# Substitutions in a nanobody against a HicB-like antitoxin

The target was a bacterial protein containing a HicB-like antitoxin domain.

Target sequence: MKFSMGQRQETIYSYTVLFEPAEEGGYVVHVPSLPGCVTQGETFEEARAMAEDVIQLYIETLKDSGDDVPVERENIIVSRVATKIFA

Starting nanobody, numbered sequentially along the chain: EVQLAESGGGLVEPGGSLRLSCAASGRTIDDYAMGWGRQAPGKQRELVATILVDGRAFYVDSVKGRFTISRDNAKNTVYLQMNSLKPEDTAVYYCNAVLESISSRPYYSWGQGTQVTVSS

All structures and binding effects described here were computed rather than measured.

1. With L52T, the prediction was that the mutant bound the target better. Binder position 52, in CDR2, rested against target loop residue G36 both before and after the change. The shorter threonine may have allowed a closer fit, since the backbone of binder Y59 gained a hydrogen bond to target T61 and binder K64 gained one to the backbone of target E60, although binder D61 also came near the like-charged target D64. This mutant became the running best.

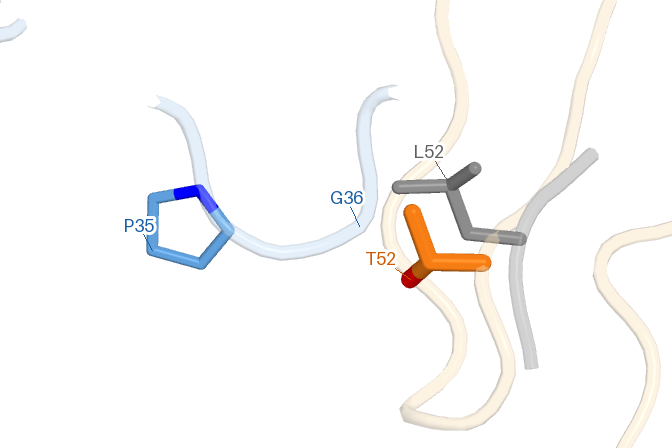
L52T beside target P35 and G36, with the old side chain in gray, the new one in orange and target residues in blue. Dashes in these pictures mark polar contacts in a single prediction; the text follows the consensus of the predictions, so the two can differ.

2. The V98F mutant's predicted grip on the target was far looser than that of the running best. Binder V98, in CDR3, had sat against target strand residues V28, V38 and T39, whereas the mutant could not be placed reliably. A phenyl ring was probably too bulky for that space, and valine was kept.

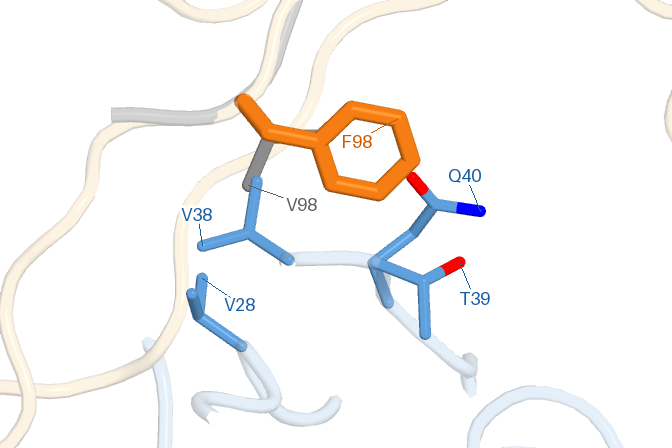
V98F laid onto the earlier design's pose, with target V28, V38, T39 and Q40.

3. The S103G mutant showed improved binding in the prediction. This CDR3 position hydrogen-bonded to target E20 through its backbone, so the bond survived removal of the side chain. Binder P106 also gained contact with target A22, suggesting that glycine's flexibility helped the loop settle. S103G joined L52T in the running best.

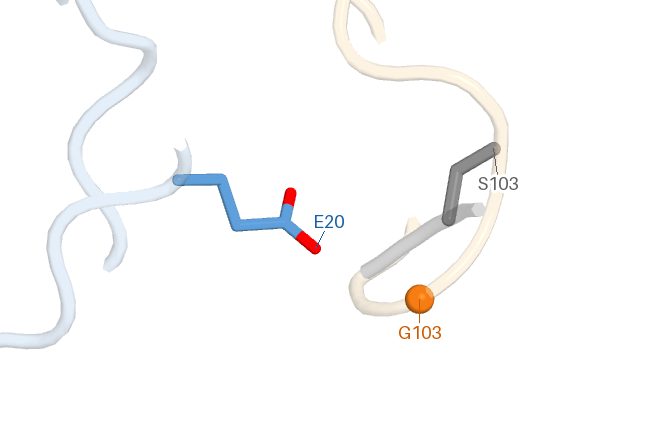
S103G beside target E20.

4. P106I was evaluated for its computed effect on binding, and the call was strongly unfavorable. The CDR3 proline had lain against target E20, A22 and V28, but isoleucine gave no dependable binding arrangement. Its branched side chain may have crowded the strand surface or altered the bend of the loop. Proline stayed.

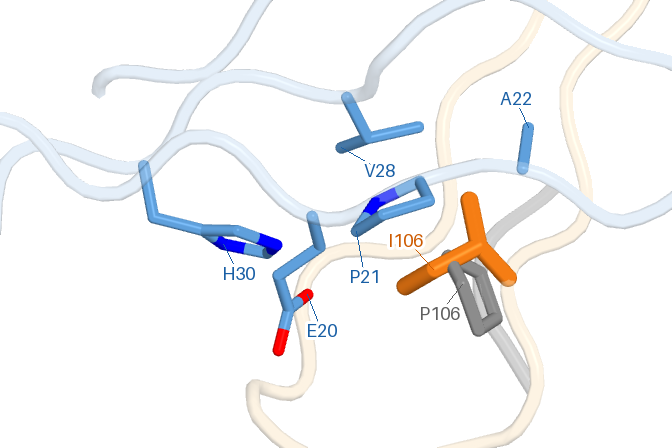
P106I with target E20, P21, A22, V28 and H30.

5. When the binder carried F58R, its predicted affinity fell sharply. Binder F58, in CDR2, had covered target helix residues L57, Y58, T61 and L62, and no convincing complex emerged with arginine. Burying a charge against this largely nonpolar patch was probably costly. The substitution was dropped.

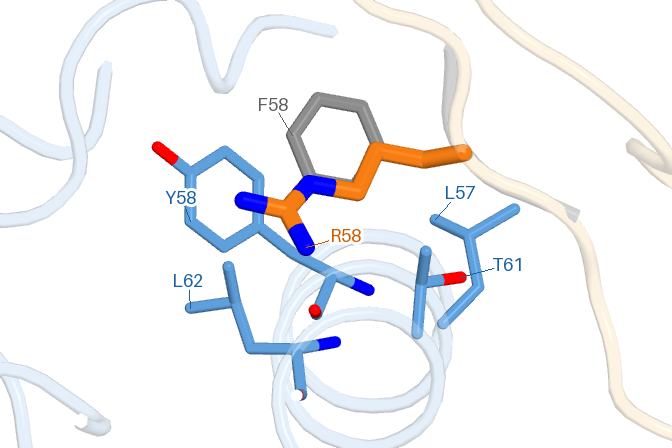
F58R laid onto the earlier design's pose, with target L57, Y58, T61 and L62.

6. With F58D+Y59R, the prediction was that the mutant bound far worse. In the running best, binder F58 lay on the target helix while the backbone of binder Y59 bonded to target T61. The mutant's placement was uncertain. Aspartate on a nonpolar surface was a plausible cause, but its effect could not be separated from the arginine's. Neither was kept.

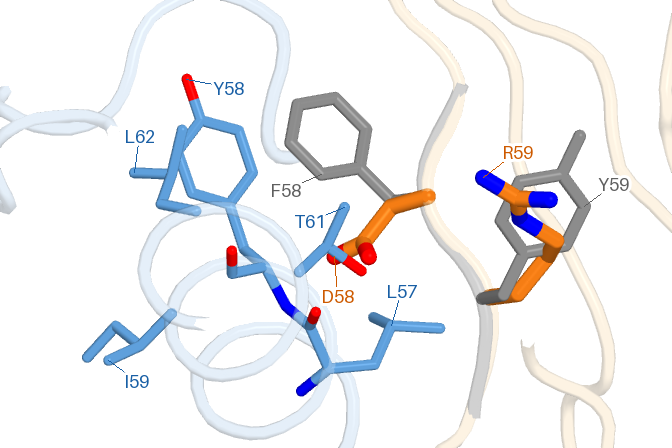
F58D+Y59R laid onto the earlier design's pose, with target L57, Y58, I59, T61 and L62.

7. The F58P mutant's modelled grip was looser than before. Proline reached only target L57, giving up Y58, T61 and L62, and the backbone bond from binder Y59 to target T61 disappeared. Gains elsewhere, including binder R56 against target Y58, apparently did not make up for the poorer coverage of the helix. The running best was unchanged.

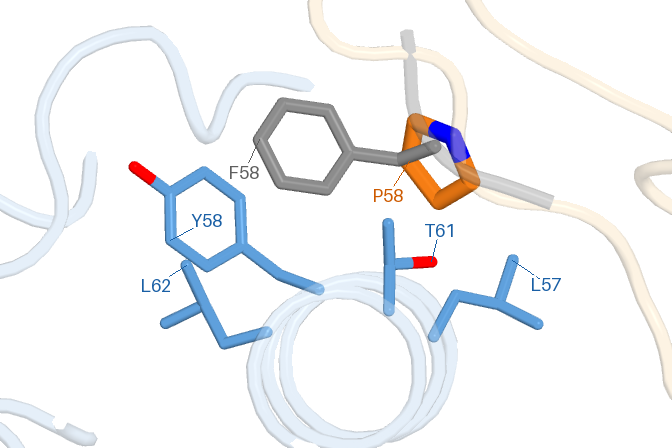
F58P with target L57, Y58, T61 and L62.

8. The R56L+P106G mutant showed about the same predicted binding as the running best. In CDR2, binder R56 had hydrogen-bonded to target Y58 and the backbone of target P35, whereas leucine simply leaned on Y58. In CDR3, glycine exchanged proline's packing for backbone-to-backbone hydrogen bonds with target P21 and E23, which may explain why it was tolerated where isoleucine was not. The substitutions could each have been neutral or could have offset one another, and neither was carried forward.

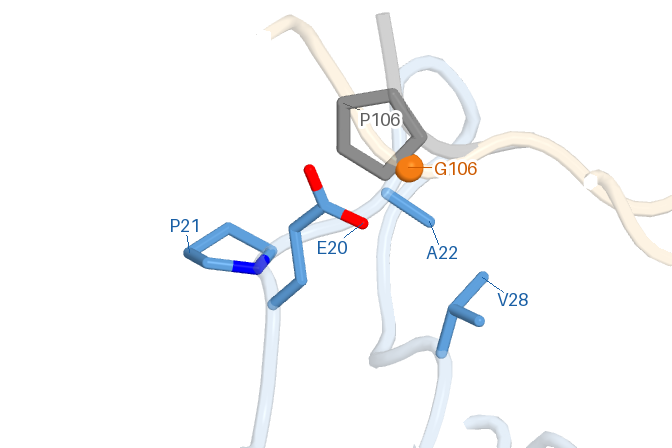
P106G with target E20, P21, A22 and V28.

9. T52S was evaluated for its computed effect on binding, and the call was neutral. Serine only grazed target G36, binder R56 lost its bond to the backbone of target P35, and binder F58 lost touch with target L62. These losses had little apparent cost, suggesting that compactness at position 52 mattered more than packing against G36. Threonine was retained.

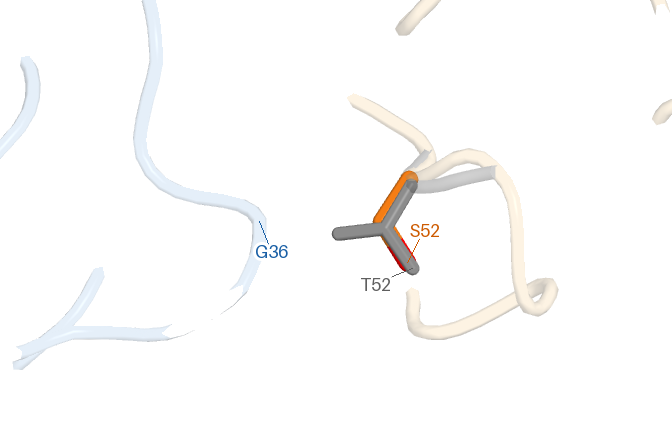
T52S beside target G36.

10. When the binder carried V98Y+Y108K, its predicted affinity dropped steeply. Tyrosine at binder position 98 touched target V38, T39 and Q40 but lost V28. Binder Y108, also in CDR3, had lain across target G26, Y27, V28 and Q40 and hydrogen-bonded to E42. Lysine lost target Y27 but made a salt bridge with E42 and hydrogen bonds with E24 and G25. These contacts did not readily explain so large a drop, though crowding at 98 or loss of the ring at 108 may have contributed. Both were discarded.

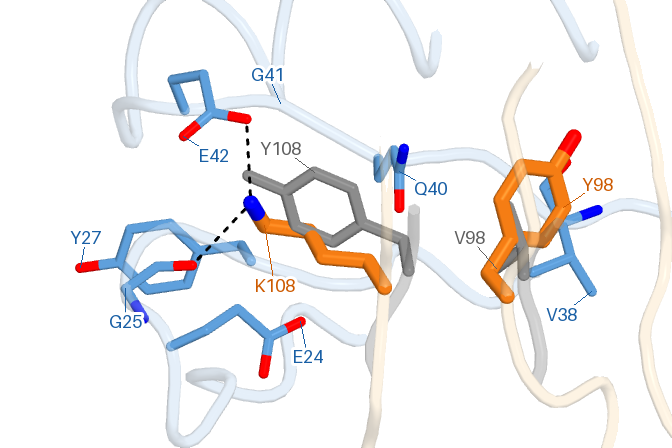
V98Y+Y108K with target E24, G25, Y27, V38, Q40, G41 and E42.

11. With F58S+Y59N, the prediction was that the mutant bound much worse. It had no reliable position on the target, so its contacts could not be read. Small, polar serine was unlikely to replace phenylalanine's coverage of the target helix, although the change at binder position 59 may also have mattered. The running best stood.

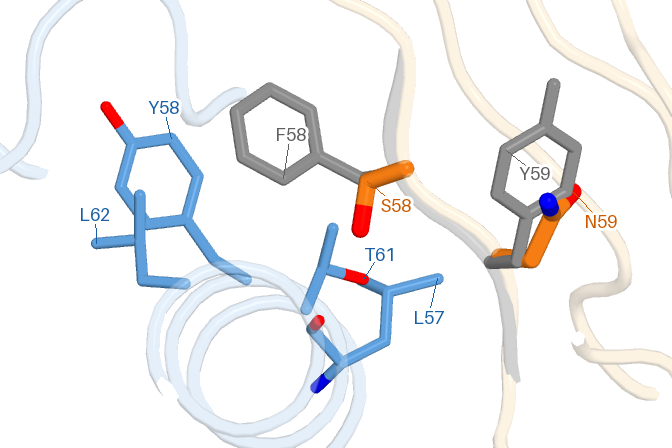
F58S+Y59N laid onto the earlier design's pose, with target L57, Y58, T61 and L62.

12. The T52Q mutant's predicted grip was looser than before. Glutamine kept the contact with target G36 and added hydrogen bonds to the backbone of P35 and G36. However, binder R56 lost its own bond to target P35, and binder framework residue L47 came away from target M50 and V54. Like the original leucine, glutamine may have been too long for the surrounding interface to sit well. Threonine stayed.

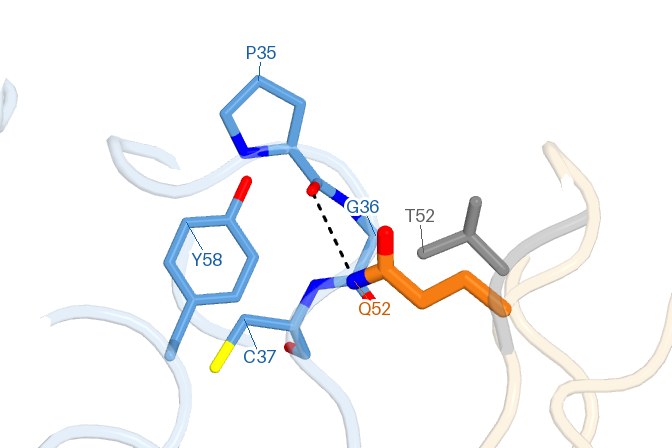
T52Q with target P35, G36, C37 and Y58.

13. The S101G+Y108V mutant showed greatly reduced binding in the prediction. Binder position 101, in CDR3, hardly met target E20 and H30 with either residue. Valine at 108 reached just target A22 and Q40, giving up tyrosine's contacts with G26, Y27, V28 and E42, and binder W110 lost its hydrogen bond to target Q40. New salt bridges from binder R45 to target E42 and E46 did not rescue the mutant. The contacts pointed to position 108 without isolating it, and the pair was dropped.

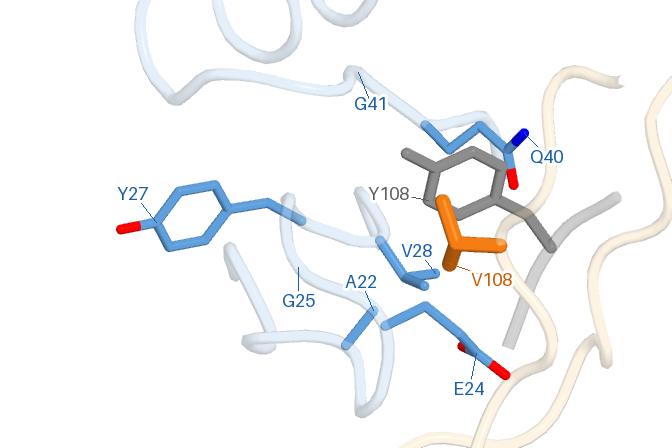
Y108V with target A22, E24, G25, Y27, V28, Q40 and G41.

14. S101N+Y108Q was evaluated for its computed effect on binding, and the call was strongly unfavorable. Binder position 101 remained marginal, while glutamine at 108 only brushed target Q40. Binder P106 lost target V28, and binder W110 again lost its bond to target Q40. This was consistent with the tyrosine ring supporting its neighbors, though an effect of N101 could not be excluded. Neither substitution was kept.

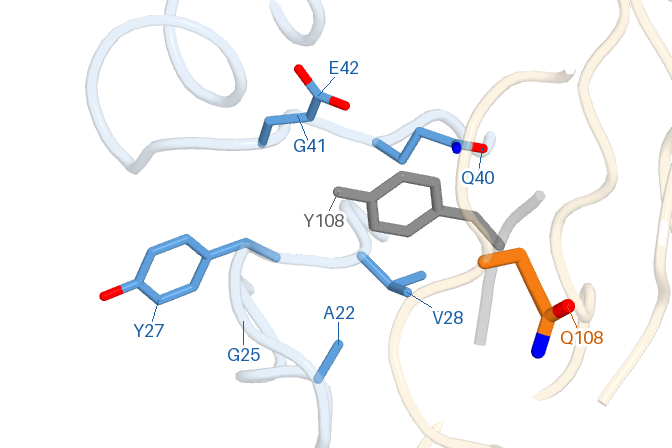
Y108Q with target A22, G25, Y27, V28, Q40, G41 and E42.

15. When the binder carried F58L+G103K, its predicted affinity fell. Leucine held on to target Y58 and T61 but not L57 or L62. Lysine at binder position 103 lost the backbone bond to target E20 and found no lasting partner, despite its complementary charge. Either change could have been responsible, and a new salt bridge from binder R56 to target D67 did not compensate. The running best was unchanged.

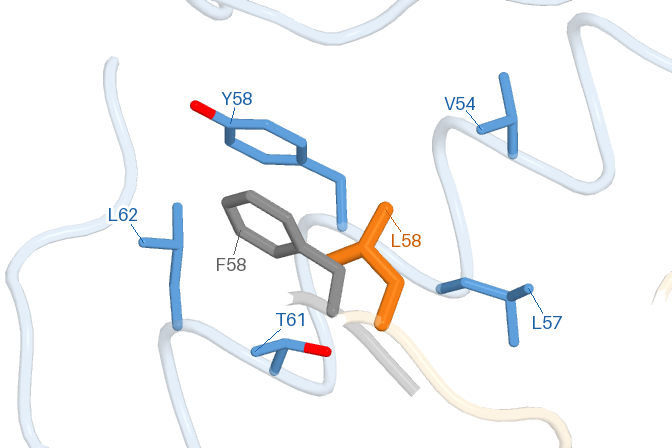
F58L with target V54, L57, Y58, T61 and L62.

16. With R56F+F58M, the prediction was that the mutant bound better. Phenylalanine at binder position 56 traded arginine's hydrogen bonds for packing against target Y58, T61 and L62, while flexible methionine at 58 covered target L57, Y58 and T61. Sharing the helix between these nonpolar side chains seemed to outweigh the lost contacts of binder L47 and Y59. Binder E100, R105 and Y108 also gained contacts with target V38, E23 and G25, respectively. Neither substitution was tested alone, and both were carried forward.

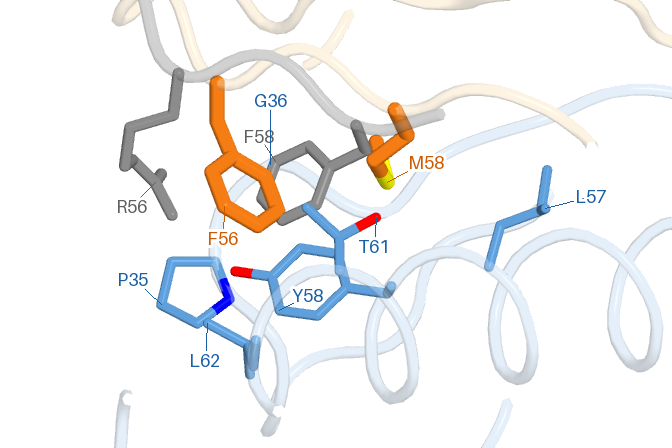
R56F+F58M with target P35, G36, L57, Y58, T61 and L62.

The best design overall was L52T+R56F+F58M+S103G. It was predicted to bind far better than the start, with moderate confidence in the modelled interface.

Final sequence: EVQLAESGGGLVEPGGSLRLSCAASGRTIDDYAMGWGRQAPGKQRELVATITVDGFAMYVDSVKGRFTISRDNAKNTVYLQMNSLKPEDTAVYYCNAVLESIGSRPYYSWGQGTQVTVSS

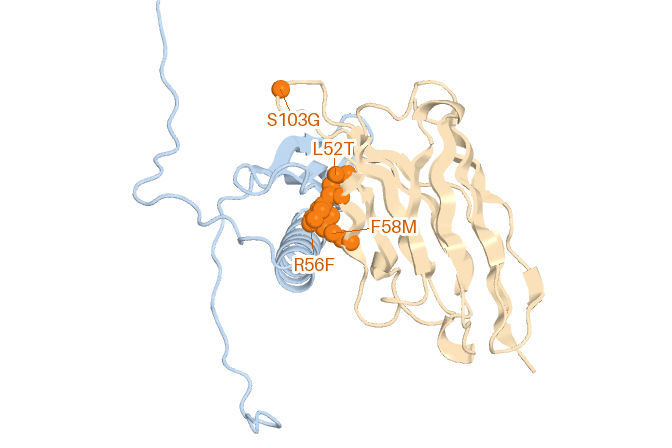
The whole final complex, with the target in pale blue, the binder in pale orange and the side chains that differ from the start as orange spheres.

Against this target, the predictions favored sizeable nonpolar side chains at binder positions 56 and 58, best seen with phenylalanine and methionine together, to cover target L57, Y58, T61 and L62. They also favored compact threonine or serine at 52, opposite target G36. Over the target strands, they favored a small nonpolar valine at binder position 98, glycine at 103, proline at 106 and the broad tyrosine ring at 108, with glycine at 106 tolerated alongside R56L. The final interface also included binder W110 bonded to target Q40, binder I102 on target L18 and H30, and salt bridges from binder K64 and R105 to target D64 and E23, although those binder positions were never varied.

The predictions disfavored longer side chains at binder position 52, aromatic rings at 98, isoleucine at 106, proline or charged or small polar residues at 58, and replacement of Y108, with some of that evidence coming only from paired substitutions. Added hydrogen bonds and salt bridges were not enough to guarantee better predicted binding.